Student: The target is an addiction module RelE/StbE family toxin from the Rhizobium/Agrobacterium group: MKIIWTPLGSRDRDDVYDFIEAENPSAAITMDASVEKQLLHLALHPKLGRPGRVAGTRELVIHPRYMIIYDIEADHIRILRLLHTARQWPPRKS

The starting design is a 77-residue minibinder: MSIYEKYKKKYKEYLEVVKKVEPDISPEEIYNISGKKRRELEKLGLKNPEYKKILEKEREADEVLEEMVEEILKELQ

The predicted pose of the binder on its target:
């Protein structure tokens, strides 16, 4: 099943990358690669996440500090948001 | 209407505007817009009303997704 990112979901991913990169560029690259690897598993098993807190969505922890909110369409999975699992989410655009 | 249904409606409106302006755009190109490609769209929006409308509809859909996160965080309290 295909994985498609919404524009805001893609921005969330970029924001996480930028946040980590400010401290450690190599860690940002490693984290982003791990996200891709976890999404390949999700593509093979679309119901891997749990039913989300928002009805109609699902949630999957893809890293100890990050989770995605996604939905399942007929022929693809949409990544709606990527969130930090701690309460100081989101890393705001300011 | 649930927050998820509101998002789907707003995202559908966004896709309709994108297809009107870029009729040959593939669904994957629409969904894979990155921050870098977005900067290009923002520059076009300053000079072109059609691209400005794309950005407005994107912002409307994004606002609903931001509300979705707030609803999730509310349940964590």
């Amino acid at each position: 099943m295909k994985i498609i990112w919404t524009p805001l979901g893609s921005r969330d991913r970029d924001d996480v990358y930028d946040f980590i990169e400010a401290e450690n560029p190599s860690a940002a690259i490693t984290m982003d690669a791990s996200v891709e690897k976890q999404l390949l598993h999700l593509a093979l098993h679309p119901k891997l996440g749990r039913p989300g807190r928002v009805a109609g969505t699902r949630e999957l922890v893809i890293h100890p500090r990050y989770m995605i909110i996604y939905d399942i369409e007929a022929d693809h999975i949409r990544i709606l948001r990527l969130l930090h699992t701690a309460r100081q989410w989101p890393p705001r655009k300011s | 209407m649930s927050i998820y249904e509101k998002y789907k409606k707003k995202y559908k409106e966004y896709l309709e505007v994108v297809k009107k302006v870029e009729p040959d755009i593939s669904p994957e190109e629409i969904y894979n817009i990155s921050g870098k490609k977005r900067r290009e769209l923002e520059k076009l929006g300053l000079k072109n009303p059609e691209y400005k409308k794309i950005l407005e509809k994107e912002r409307e859909a994004d606002e609903v997704l931001e509300e979705m996160v707030e609803e999730i965080l509310k349940e964590l309290q």

Where do they meet?

Tutor: Mainly, binder helices 1 and 4 cover the target's strands around Leu80, its loop around Val54, and a helix bearing Pro7 and Leu8. All structures and binding changes here are computed predictions, not measurements. Each design edits the template, the best binder so far, and replaces it only if predicted to bind better.

Student: Glu75, on binder helix 4, grazes target Arg53. What is the predicted consequence of E75L for engagement?

Tutor: Probably no change. Leucine rests against Arg53, apparently adding little.

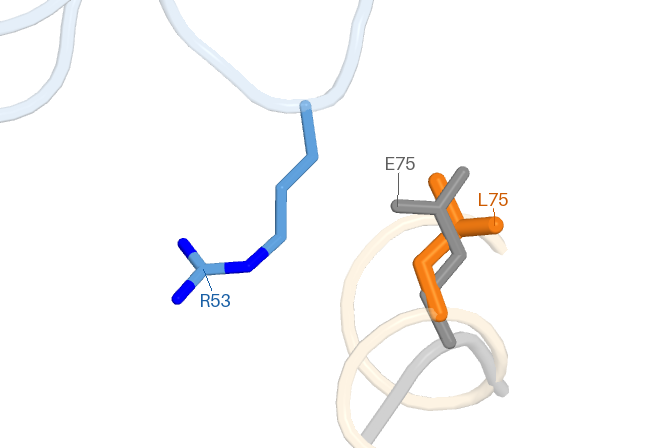
E75L beside target Arg53, with the old side chain gray, the new one orange and target residues blue. Dashes in these pictures mark polar contacts in a single prediction; the description keeps to bonds found in a majority of the models.

Student: Nearby, binder Leu73 has no lasting target contact. With L73S, is modelled binding tightened or loosened?

Tutor: Seemingly neither. Serine hydrogen-bonds to target Arg87, perhaps merely replacing bonds to water.

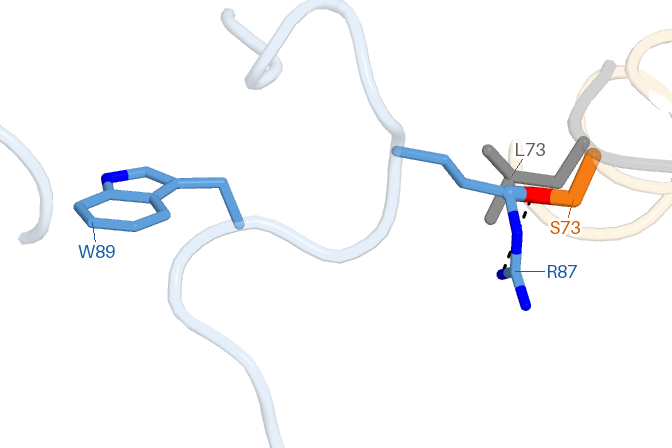
L73S with target Arg87 and Trp89.

Student: Tyr31, on binder helix 2, lies against target Trp5. Does Y31F improve or worsen binding?

Tutor: Neither, by prediction. Phenylalanine keeps that contact, suggesting the hydroxyl is dispensable.

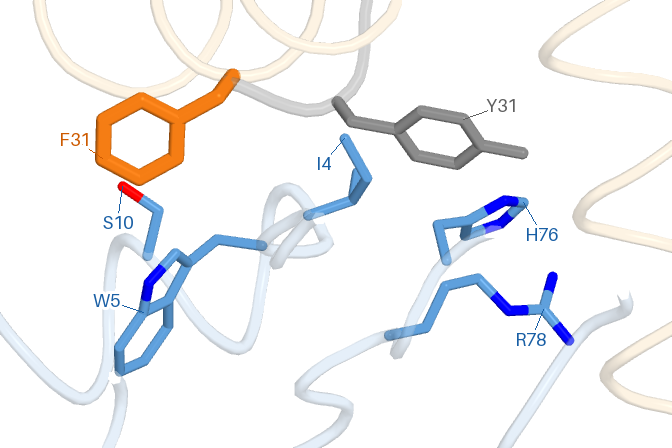
Y31F with target Ile4, Trp5 and their neighbours.

Student: Tyr4, on binder helix 1, touches target Gly56 and Thr57 and hydrogen-bonds to Asp71. Is Y4M+E75Q, which also revisits the position beside target Arg53, expected to enhance or reduce affinity?

Tutor: Expected to enhance it, so this becomes the template. Met4 loses the hydrogen bond but keeps those neighbours and reaches target Leu80, while Gln75 bonds to the target's Arg53 backbone. Either edit could be responsible.

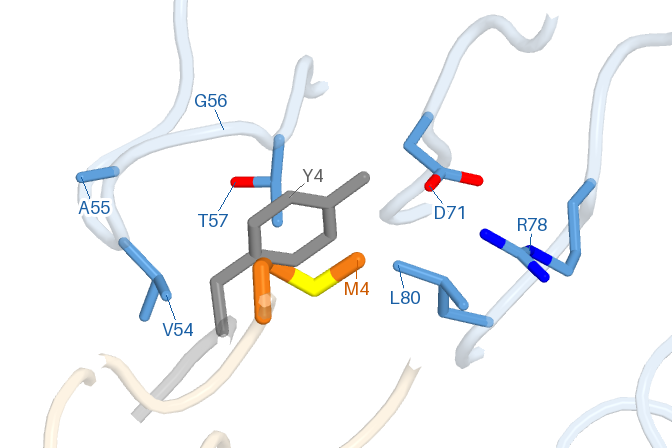
Y4M amid target residues including Gly56, Thr57, Asp71 and Leu80.

Student: Met68, on binder helix 4, nestles against target Val54 and Ile69. Predict how M68F affects engagement.

Tutor: Weaker engagement is predicted, although phenylalanine also reaches target Thr57 and Arg81. A rigid ring may fit here less comfortably than a flexible chain.

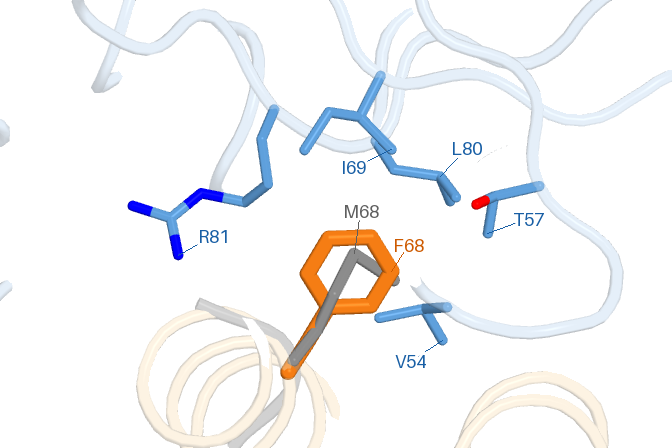
M68F with target Val54, Thr57, Ile69, Leu80 and Arg81.

Student: Tyr7, on binder helix 1, leans on target Arg78 and Leu80. Does Y7F tighten or loosen binding?

Tutor: Tightens it, as modelled, and the template takes the edit. Phe7 keeps both contacts and adds target Thr6. This patch probably prefers a ring with no hydroxyl to bury.

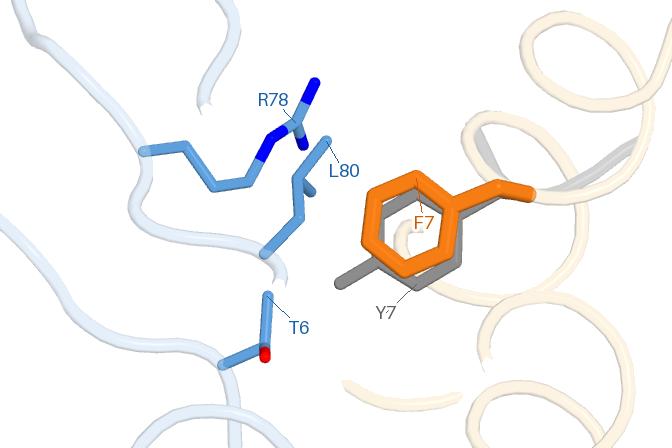
Y7F with target Thr6, Arg78 and Leu80.

Student: On binder helix 4, Glu58 touches target Pro7 and forms a salt bridge with Arg11, while binder Leu73 remains unengaged. Can you tell me whether E58Q+L73Y improves or worsens binding?

Tutor: Neither; the prediction looks neutral. Gln58 keeps Pro7 but loses the bridge. Tyr73 meets target Leu83 and Arg87 and bonds to the His84 backbone. Gains and losses may cancel.

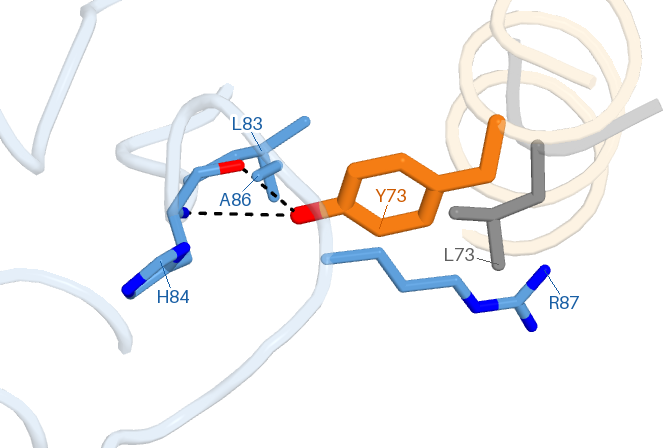
L73Y with target Leu83, His84, Ala86 and Arg87.

Student: Binder Phe7 sits against target Thr6, Arg78 and Leu80. Should we expect F7Q to enhance or reduce affinity?

Tutor: Expect a reduction. Glutamine hydrogen-bonds to Arg78 but gives up the ring's packing, suggesting that nonpolar surface matters more here.

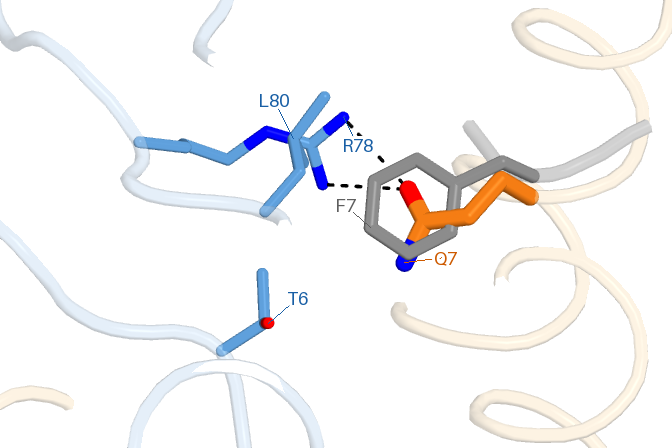
F7Q with target Thr6, Arg78 and Leu80.

Student: Tyr14, on binder helix 1, rests on target Pro7. What do you predict for Y14L?

Tutor: Probably weaker engagement in the model. Leucine makes no lasting target contact, perhaps lacking the reach and flat face that let tyrosine cover proline.

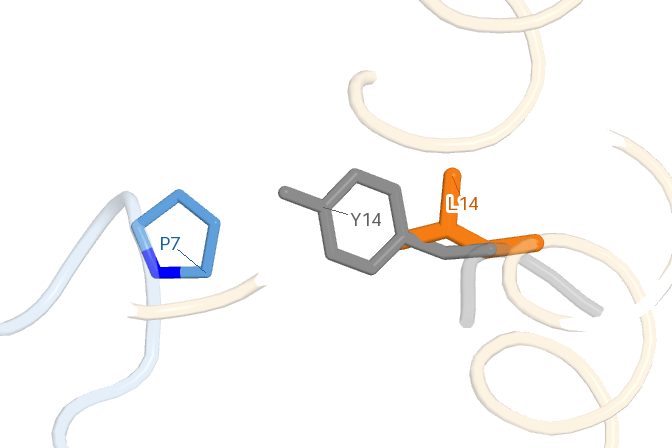
Y14L beside target Pro7.

Student: On binder helix 4, Asp62 touches target Leu8 and pairs with Arg11; binder Val69 contacts target Arg81 and Leu83. With D62R+V69F, is binding tightened or loosened?

Tutor: Greatly loosened, by prediction. The binder cannot be placed reliably, so there are no contacts to interpret. Charge repulsion near Arg11 and crowding by phenylalanine are both plausible, but neither is isolated.

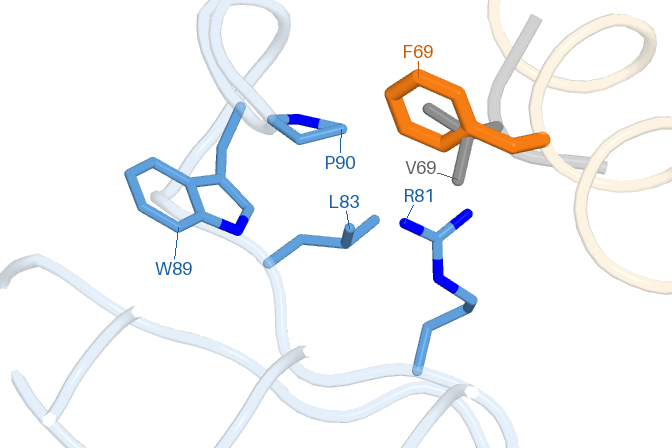
V69F with target Arg81, Leu83, Trp89 and Pro90.

Student: Binder Leu73 lacks a steady partner, and Gln75 bonds to the target's Arg53 backbone. Does L73E+Q75S improve or worsen binding?

Tutor: It is predicted to be neutral. The new glutamate only brushes target Arg87, and serine lets go of Arg53, so that backbone bond seems inessential.

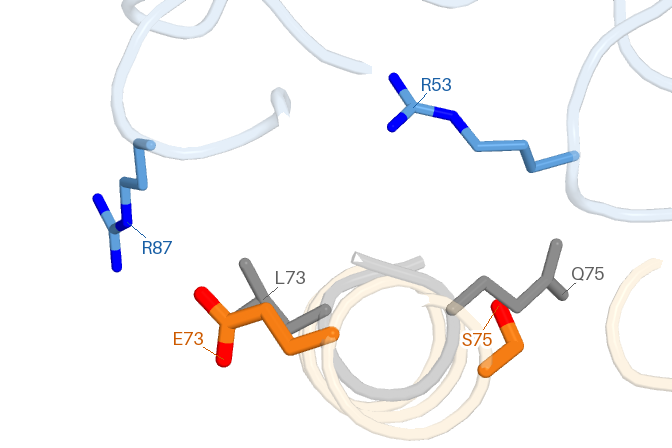
L73E+Q75S with target Arg53 and Arg87.

Student: Binder Tyr31 still contacts target Trp5, and binder Glu58 contacts target Pro7 and Arg11. Is Y31N+E58Q expected to be affinity-enhancing or affinity-reducing?

Tutor: Expected to be enhancing, and both edits enter the template. Asn31 skims target Ile4, and Gln58 keeps Pro7. Binder positions 58 and 62 lose their bridges to Arg11, while binder Arg38 gains a hydrogen bond to target Ser10 and a bridge to Asp14. That rearrangement may explain the gain, though neither edit can claim it alone.

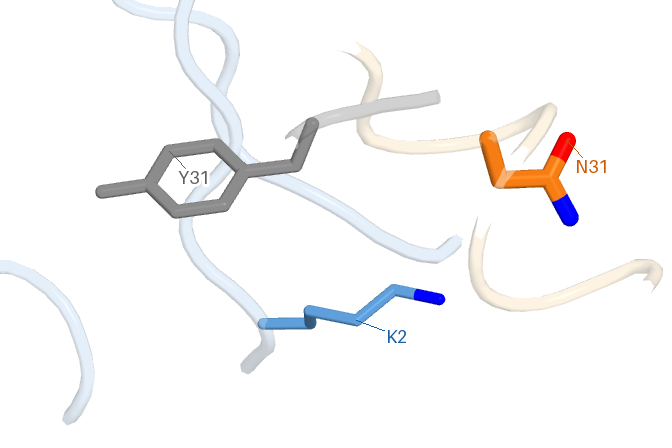
Y31N near target Lys2, with the old binder overlaid on the new pose.

Student: Lys6, on binder helix 1, has no regular target partner; Met68 now touches target Val54, Ile69 and Leu80. Predict the consequence of K6E+M68L.

Tutor: No change in engagement is predicted. Glu6 is likewise unengaged, and Leu68 retains only Val54, which may suffice.

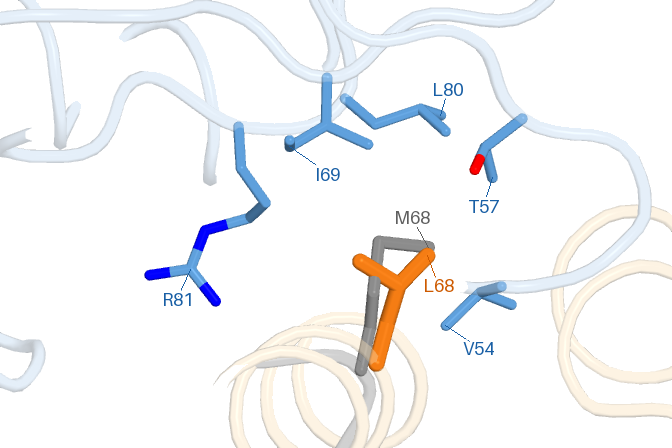
M68L with target Val54, Thr57, Ile69, Leu80 and Arg81.

Student: On binder helix 4, Gln58 lies on target Pro7 and Glu71 grazes target Val54. Does Q58D+E71Q tighten or loosen binding?

Tutor: Loosens it, by the look of the model. Gln71 still grazes Val54. Asp58 leaves Pro7 and, along with binder Asp62, bridges to target Arg11, while binder Arg38 loses its bonds to target Ser10 and Asp14. The new bridges apparently do not repay those losses.

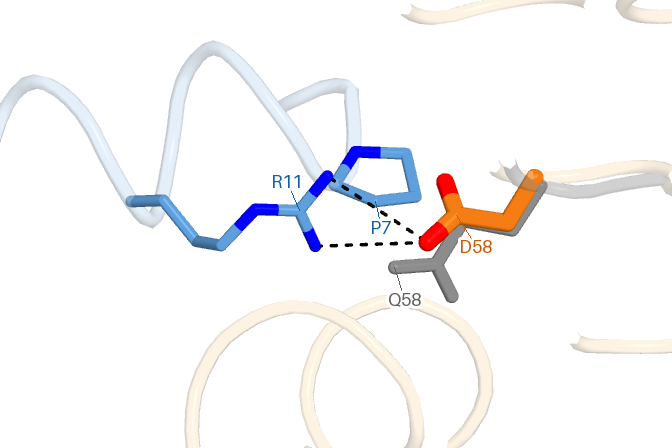
Q58D with target Pro7 and Arg11.

Student: Back to binder Met68, against target Val54, Ile69 and Leu80. Does M68L alone improve or worsen binding?

Tutor: Neither, as computed. Leucine again keeps just Val54. Given the phenylalanine result, this spot seems to tolerate a medium aliphatic chain better than a ring.

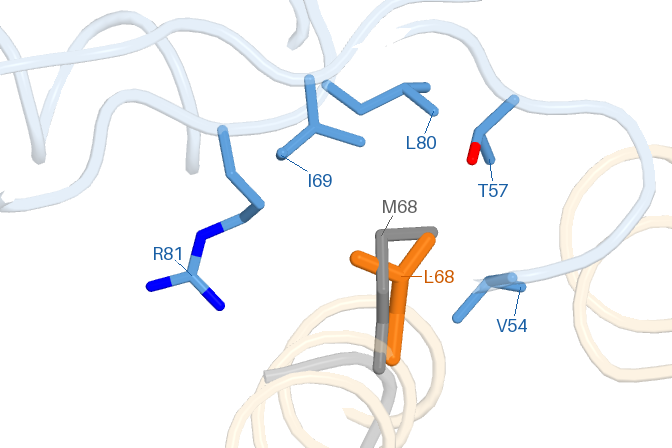
M68L alone, amid target residues including Val54, Ile69 and Leu80.

Student: Ile33, in a binder loop, lightly touches target Trp5. Is I33G expected to enhance or reduce affinity?

Tutor: Expected to enhance it, so the edit is kept. The Gly33 backbone hydrogen-bonds to target Arg13. Glycine's flexibility may let the loop settle into position for that bond.

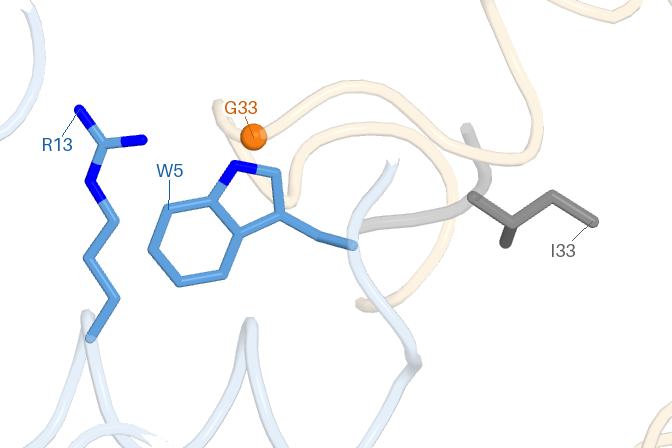
I33G with target Trp5 and Arg13, the old binder overlaid on the new pose.

Student: Which design is best overall?

Tutor: The one carrying Y4M+Y7F+Y31N+I33G+E58Q+E75Q, predicted to bind far better than the start: MSIMEKFKKKYKEYLEVVKKVEPDISPEEINNGSGKKRRELEKLGLKNPEYKKILEKQREADEVLEEMVEEILKQLQ

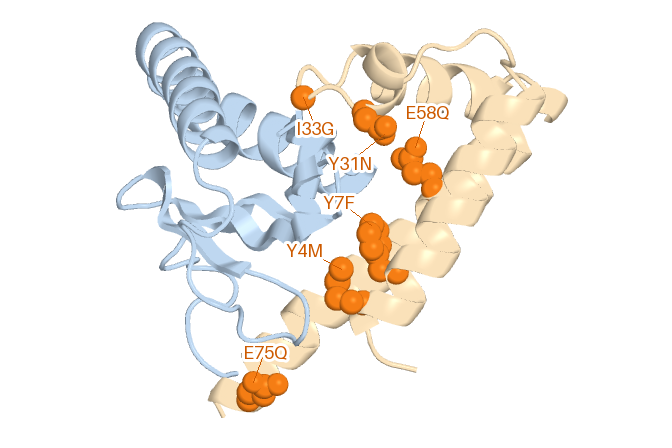
The final complex, with the target pale blue, the binder pale orange and the changed side chains as orange spheres.

Student: What does this target want from a binder?

Tutor: The predictions favor nonpolar packing across its strands and adjoining loop. Binder Met4, Phe7 and Leu65 gather on target Leu80, and binder Ile3, Met68 and Ile72 on target Val54, though positions 3, 65 and 72 are untested. Binder position 7 does best with phenylalanine, 14 prefers tyrosine to leucine against target Pro7, and 68 accepts methionine or leucine.

Near the target's helix, they favor polar contacts: binder Arg38 reaching target Ser10 and Asp14, as it does with the binder's Asn31 and Gln58 together, and glycine at 33 offering its backbone to target Arg13.

They disfavor glutamine at 7, phenylalanine at 68, and the pairs Q58D+E71Q and especially D62R+V69F. Binder positions 73 and 75 appear tolerant, and an extra contact there need not mean better predicted binding.